The binder covers an exposed β-strand on 3-dehydroquinate dehydratase, along with the loops and helices that flank it. The starting design is a 76-residue minibinder that lays its first strand alongside this one. All structures and outcomes here are predictions, and none has been checked by experiment.

Target sequence: MKKYIYIINGPNLNFIGKREIKIYGNKSFNCFYKKLKNKYKKNIKLKYFQTNSESKIINKLYKLNKKNIYGILLNAAAYSHTSLSILDCIKSIKIPVIEIHISNIYKREKIRNISLISKNCKGIIVGFGLLSYDIALYYFCNK

Starting binder: DDYLIIIVALSKKTALIFKVPKSDEKLLKQAKEAIKEAEKIFGGNEKAIKKLAKKIKKLGFEVSLISIKELEKLIQ

Predicted complex (target, then binder):
Amino acid sequence: MKKYIYIINGPNLNFIGKREIKIYGNKSFNCFYKKLKNKYKKNIKLKYFQTNSESKIINKLYKLNKKNIYGILLNAAAYSHTSLSILDCIKSIKIPVIEIHISNIYKREKIRNISLISKNCKGIIVGFGLLSYDIALYYFCNK
Amino acid sequence: DDYLIIIVALSKKTALIFKVPKSDEKLLKQAKEAIKEAEKIFGGNEKAIKKLAKKIKKLGFEVSLISIKELEKLIQ
């Protein structure tokens, strides 16, 4: 029986390969997602959801909590640093969440230096670019 | 399962991996401070990286340094 894992990407992350190569690497996320899906296809059913809306992230998390989901990889972008609502949502669901930050964030504004939501996550991965998603999937496949 | 697992890139060659018990709010606060410090030294020299790893270990965290090449081999 295959285990379902969702990648949830927040604001502006669907265009990483086209607009923010200097910050987030040189590959489009959709191309990278297809490679990840193929790499882990024997062990997991990988799904992808992207939104620019805080409320849609919350609603998606609750919707997934009604299903038999094995894990969530969450890159909430700026909401990781500002959203008490996402923090509370993660606390209330049974699905383990690994938080992802792909960029070198110490060259940015101070508000991005620490995650609010990590307290209720299973783990946090910082600064590996797109490889961060691979690391998180490896964890779920080998725990 | 009472641990927060933290994996942080310290440079293009080195990553820091550590675990923090979630039941210990004092250690969680100290882990957040350690993440801030790790992010400040990103791309720094090896001396700064080793100094940070020793500092985190003194706080009672289980800590490991790993090369990014080794990490990529493990997951690739």

Binder residues Ile5, Ile7 and Ala9 form a ladder of backbone hydrogen bonds with target residues Lys122, Ile124 and Val126. The binder's first helix reaches target Tyr106, while its third covers target Phe128, Leu131, Ile135 and Tyr138. Below, residues numbered above 100 are the target's, and the rest are the binder's unless stated otherwise. Each variant is compared with the parent, the best design up to that point.

I6F is predicted to be harmful. Ile6 sits on the pairing strand against target Ile124, and with phenylalanine there the binder cannot be placed with confidence. The ring may fit poorly in a space suited to a branched aliphatic side chain.

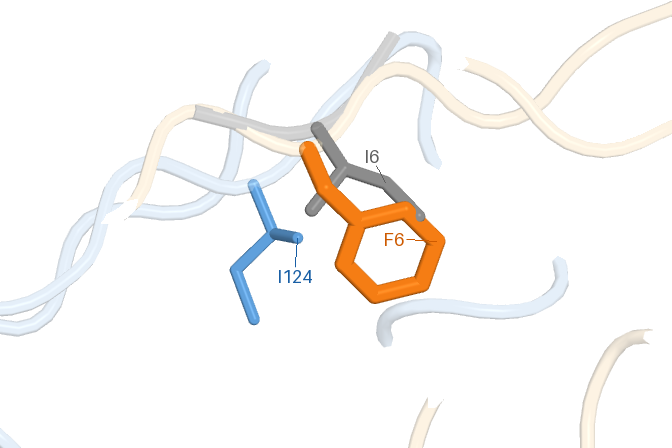
I6F beside target Ile124, with the old side chain in gray, the new one in orange and target residues in blue. Only one of the repeated predictions is pictured each time, with dashes for its possible hydrogen bonds; the description keeps to bonds found in a majority of the models.

With Q76Y, computed binding goes down. The C-terminal glutamine only grazes the target's Lys39, and the tyrosine variant has no reliable bound model. So marginal a contact does not explain the loss.

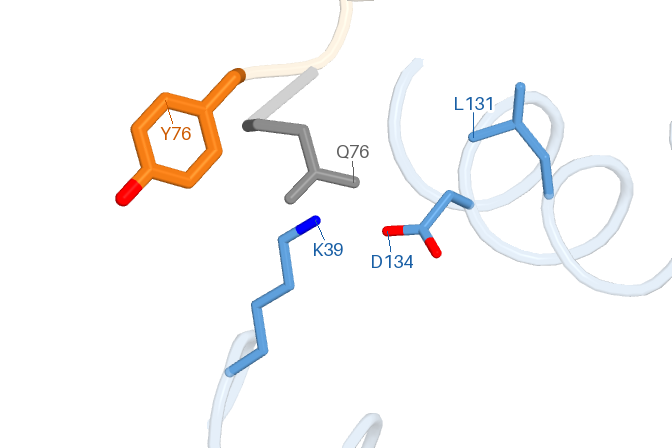
Q76Y with target Lys39, Leu131 and Asp134.

A9F gives a much lower predicted affinity. Ala9 makes the backbone bond to Val126 at one end of the ladder and nestles against Gly127 and Phe128. No convincing complex emerges with phenylalanine, plausibly because its bulk keeps the two backbones apart.

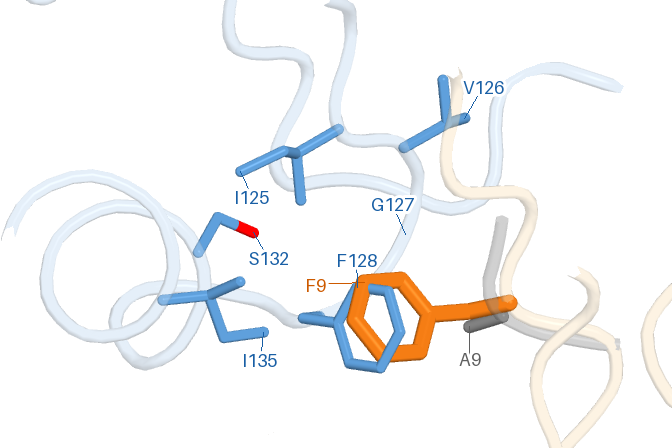
A9F laid onto the parent's pose, with target Ile125, Val126, Gly127, Phe128, Ser132 and Ile135.

I5Y is predicted to be harmless, though it brings no gain and is not kept. The backbone bonds to Lys122 and Ile124 survive, while the side chain exchanges Tyr139 for Lys122 and nearby Ile7 loses contact with Ile125. This strand position seems able to house a ring by changing partners.

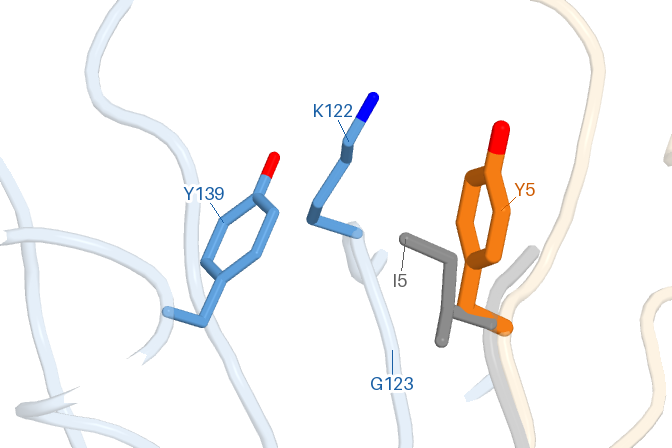
I5Y with target Lys122, Gly123 and Tyr139.

For I5V/A9N, computed binding falls steeply. Both original residues belong to the ladder, with Ile5 also touching Tyr139, and the variant's placement is uncertain. Valine shortens a hydrophobic side chain, and asparagine brings a larger, polar group toward Gly127 and Phe128. Either or both could be responsible.

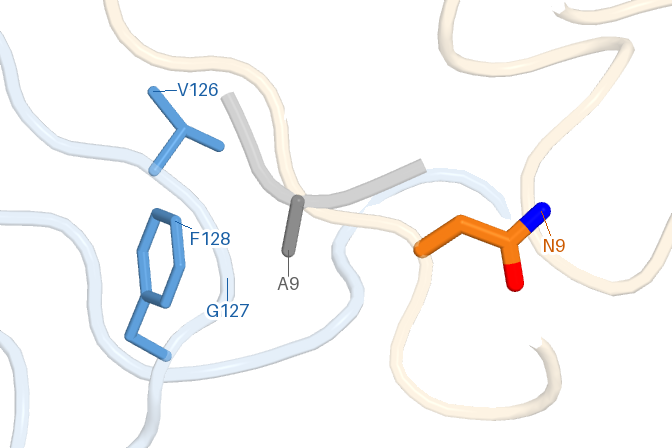
A9N laid onto the parent's pose, with target Val126, Gly127 and Phe128.

E39P lowers predicted affinity. Glu39, in the first helix, rests against Tyr106 and Val126, whereas the proline variant has no dependable docked structure. Proline lacks the amide hydrogen that helical bonding needs, so it may distort this segment.

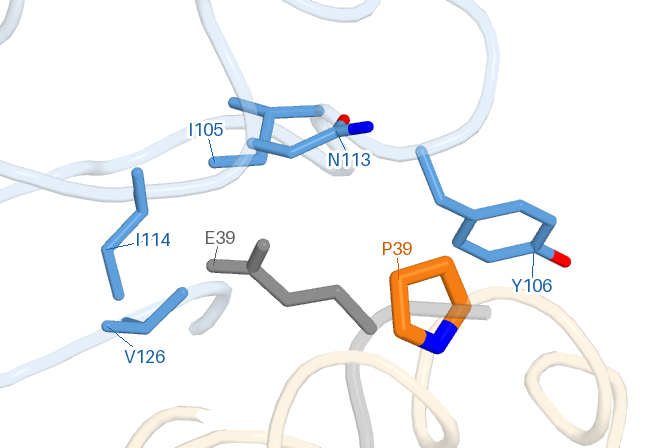
E39P laid onto the parent's pose, with target Ile105, Tyr106, Asn113, Ile114 and Val126.

The pair V8E/A9G is predicted to be very harmful. In the parent, Val8 lies against Val126 and Ala9 bonds to its backbone, but the variant cannot be docked confidently. A charge beside a hydrophobic residue and a flexible glycine could each unsettle the strand, and their effects cannot be separated here.

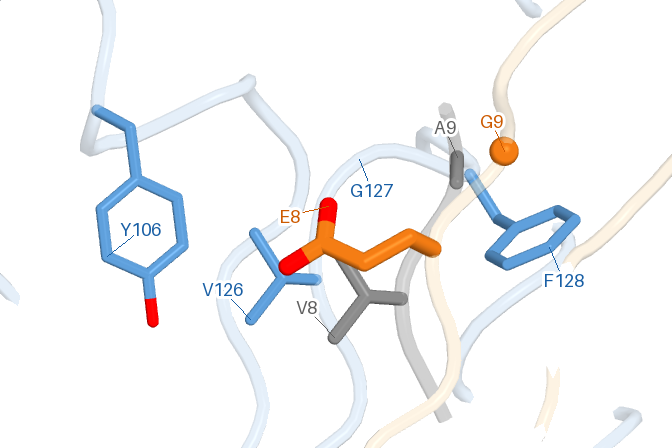
V8E/A9G with target Tyr106, Val126, Gly127 and Phe128.

G43E leaves computed binding about level. Neither glycine nor glutamate at this loop position keeps a contact with the target, which fits the neutral result. The starting design is still the parent.

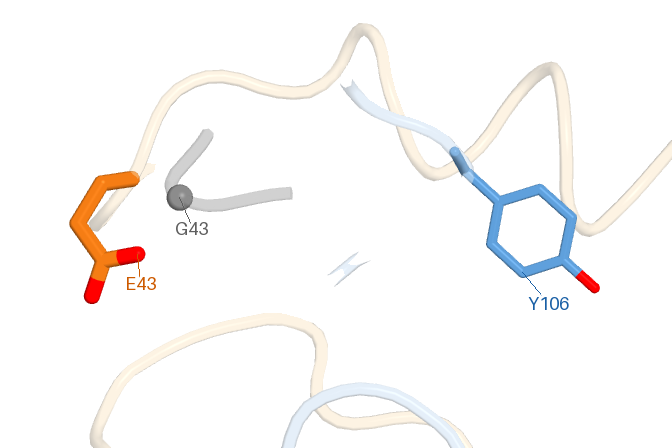
G43E with target Tyr106.

With E39Q, predicted affinity is much higher. Glutamine retains the contacts with Tyr106 and Val126, adds one with Asn104 and hydrogen-bonds to the backbone of Ile105. Its own backbone also bonds to Asn104, and neighboring Lys40 now meets Tyr106. Glutamine is nearly the size of glutamate, but it is neutral and can donate hydrogen bonds, which probably suits a partly hydrophobic site with exposed backbone groups. This variant becomes the parent.

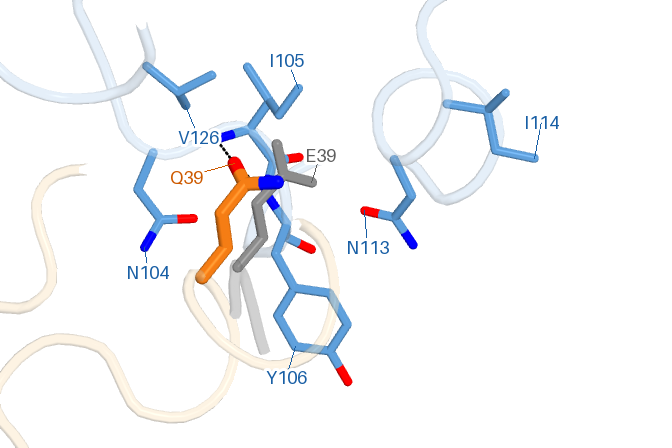
E39Q with target Asn104, Ile105, Tyr106, Asn113, Ile114 and Val126.

L4F sends computed binding down. Leu4, on the first strand, touches Gly123 alone, while phenylalanine also reaches Ser118, Cys121, Lys122 and Ile124. Asp2 gains a salt bridge and Tyr3 a backbone hydrogen bond, both with Lys122. However, Val8 parts from Val126, and Glu25 loses its salt bridge to Lys119. Those losses may outweigh the gains, so a mutation has to be read across the whole interface.

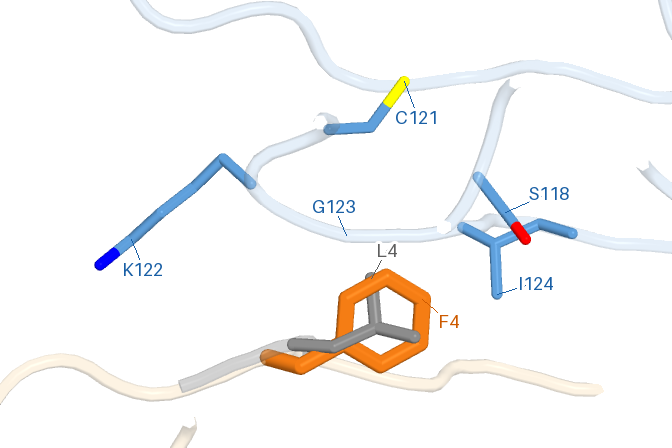
L4F with target Ser118, Cys121, Lys122, Gly123 and Ile124.

L59Y is predicted to be harmful. This second-helix position has no lasting contact with the target before or after, so the interface offers no explanation. An effect on the binder's own fold is possible.

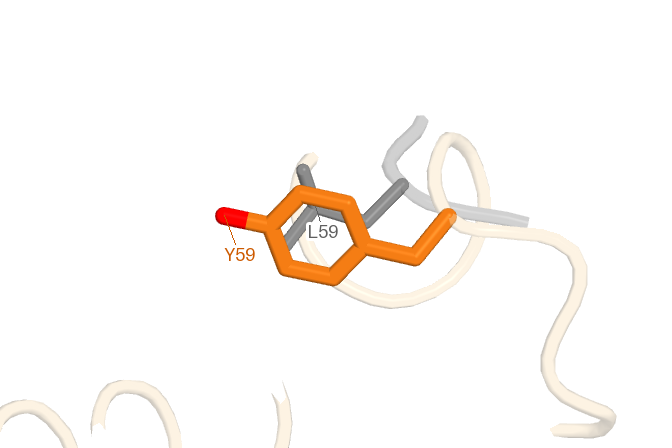
L59Y, with no target residue near enough to be drawn.

With F42Y, computed binding goes up. Phe42, in the loop after the first helix, brushes Asn104. Tyrosine brushes Lys107 as well, and elsewhere Leu4 picks up Ser118. The hydroxyl may suit this polar rim, although such faint contacts are only a partial explanation. F42Y joins E39Q in the parent.

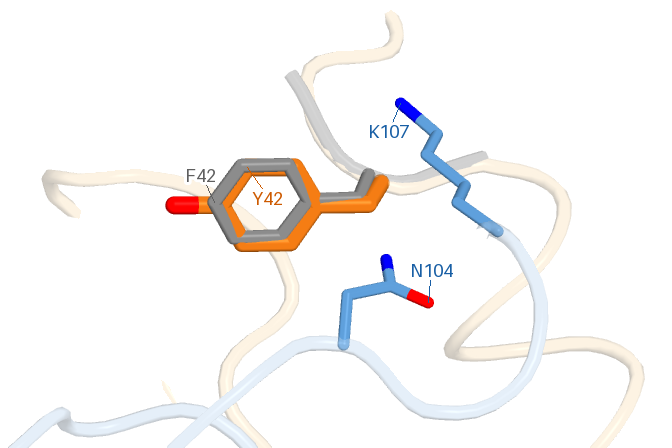
F42Y with target Asn104 and Lys107.

I6S makes predicted affinity far lower. Where isoleucine covered Ile124, serine offers little hydrophobic surface, and no trustworthy complex is found. Taken with I6F, this suggests that position 6 needs both a nonpolar side chain and a suitable shape.

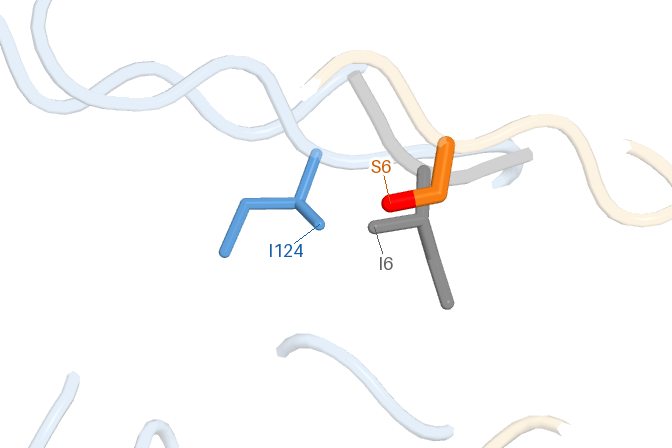
I6S with target Ile124.

K32L/I35V, a double mutation in the first helix, is predicted to be helpful. Lys32 hydrogen-bonds to the backbone of Ser115, whereas Leu32 leans on Ser118. Ile35 skims Ile124 and Val126, and Val35 skims only the latter. Lys22 gains a contact with Asn120, while the Leu4–Ser118 contact and the Glu25–Lys119 salt bridge are lost. The helix may settle more comfortably with these side chains, but neither mutation can be credited alone. Both are carried forward.

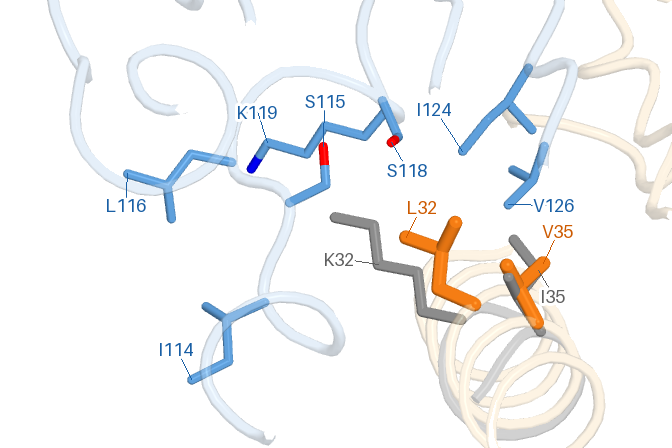
K32L/I35V with target Ile114, Ser115, Leu116, Ser118, Lys119, Ile124 and Val126.

L4F, repeated on this new parent, leaves predicted affinity essentially unchanged. The ring spreads from Gly123 to the same neighbors as before, and Asp2 and Tyr3 again engage Lys122. This time Ile7 gains Ile135, and the only loss is the contact between Lys22 and Asn120. The cost of a mutation apparently depends on its background. With no advantage to phenylalanine, Leu4 stays.

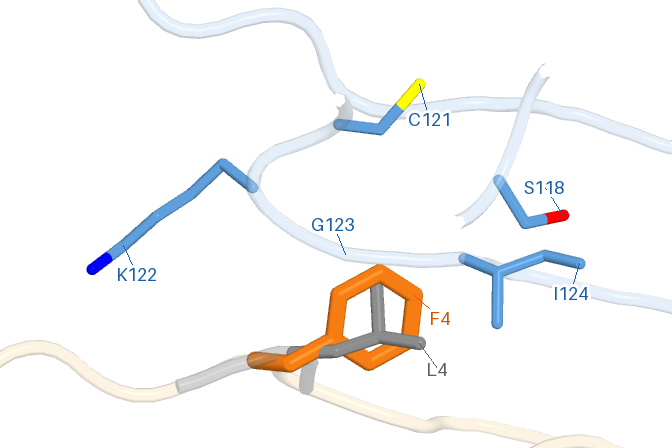
L4F with target Ser118, Cys121, Lys122, Gly123 and Ile124.

Under D2F/I5V, computed binding drops. Asp2, in the N-terminal loop, lightly touches Lys122, while Phe2 finds no steady partner. Val5 preserves the backbone bonds but no longer reaches Tyr139. The loss could come from that missing contact, from removing a negative charge near Lys122, or from both.

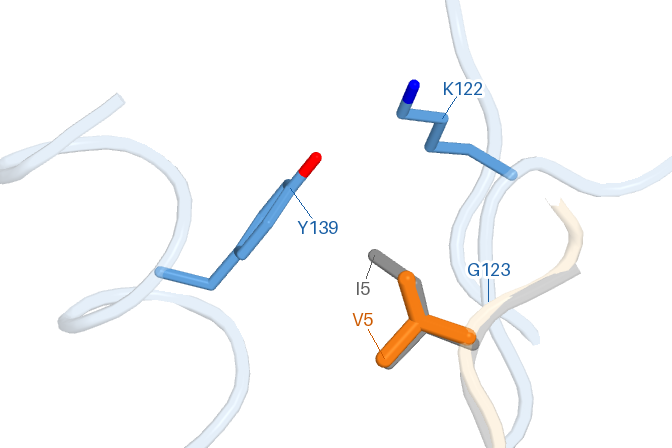
I5V with target Lys122, Gly123 and Tyr139.

A31S lowers predicted affinity. Neither residue holds a contact with the target, so the cause is not visible at the interface. Serine favors helices less than alanine does and might weaken the first helix.

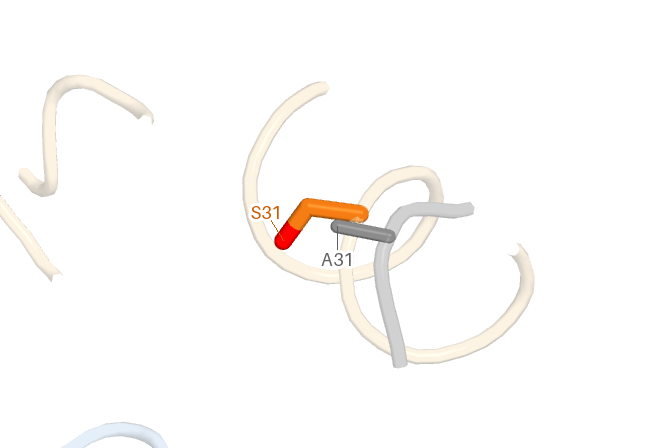
A31S, with no target residue close enough to be shown.

The best design overall carries K32L/I35V/E39Q/F42Y. Its interface is modelled with confidence, and its predicted affinity is far higher than that of the starting design.

Final binder: DDYLIIIVALSKKTALIFKVPKSDEKLLKQALEAVKEAQKIYGGNEKAIKKLAKKIKKLGFEVSLISIKELEKLIQ

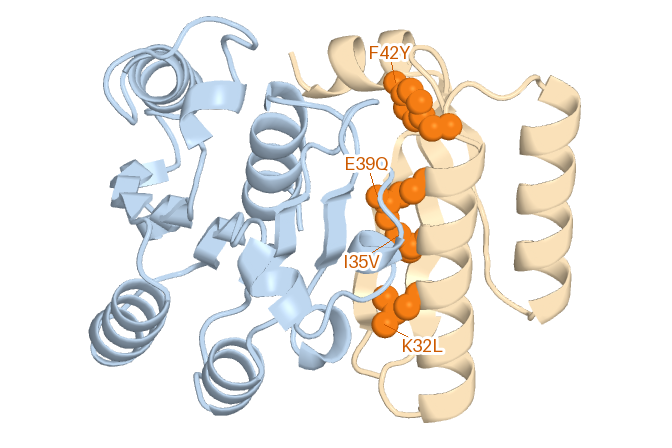
The whole final complex, with the target in pale blue, the binder in pale orange and the side chains that differ from the start as orange spheres.

For this target, the predictions favor a binder strand that pairs with Lys122, Ile124 and Val126 through positions 5, 7 and 9. They prefer a branched hydrophobic residue at position 6, over Ile124, and a small alanine at position 9, beside Gly127 and Phe128. Every variant that replaces that alanine fares far worse in computed binding, although only A9F changes it alone. Position 5 accepts isoleucine or tyrosine, and a ring at position 4 brings no advantage. Alongside the strand, Ile68, Leu71, Leu74 and Ile75 cover the hydrophobic patch of Phe128, Leu131, Ile135 and Tyr138, though no variant tests them.

The predicted gains lie in and just after the first helix: a neutral amide at position 39, tyrosine at 42, and leucine at 32 together with valine at 35. In the final model Gln39 retains only its Val126 contact, so its earlier hydrogen bonds should not be treated as requirements. The predictions disfavor phenylalanine or serine at position 6, bulk at 9 and proline at 39. They also caution against assuming that positions with little or no target contact, such as 31, 59 and 76, are free to change.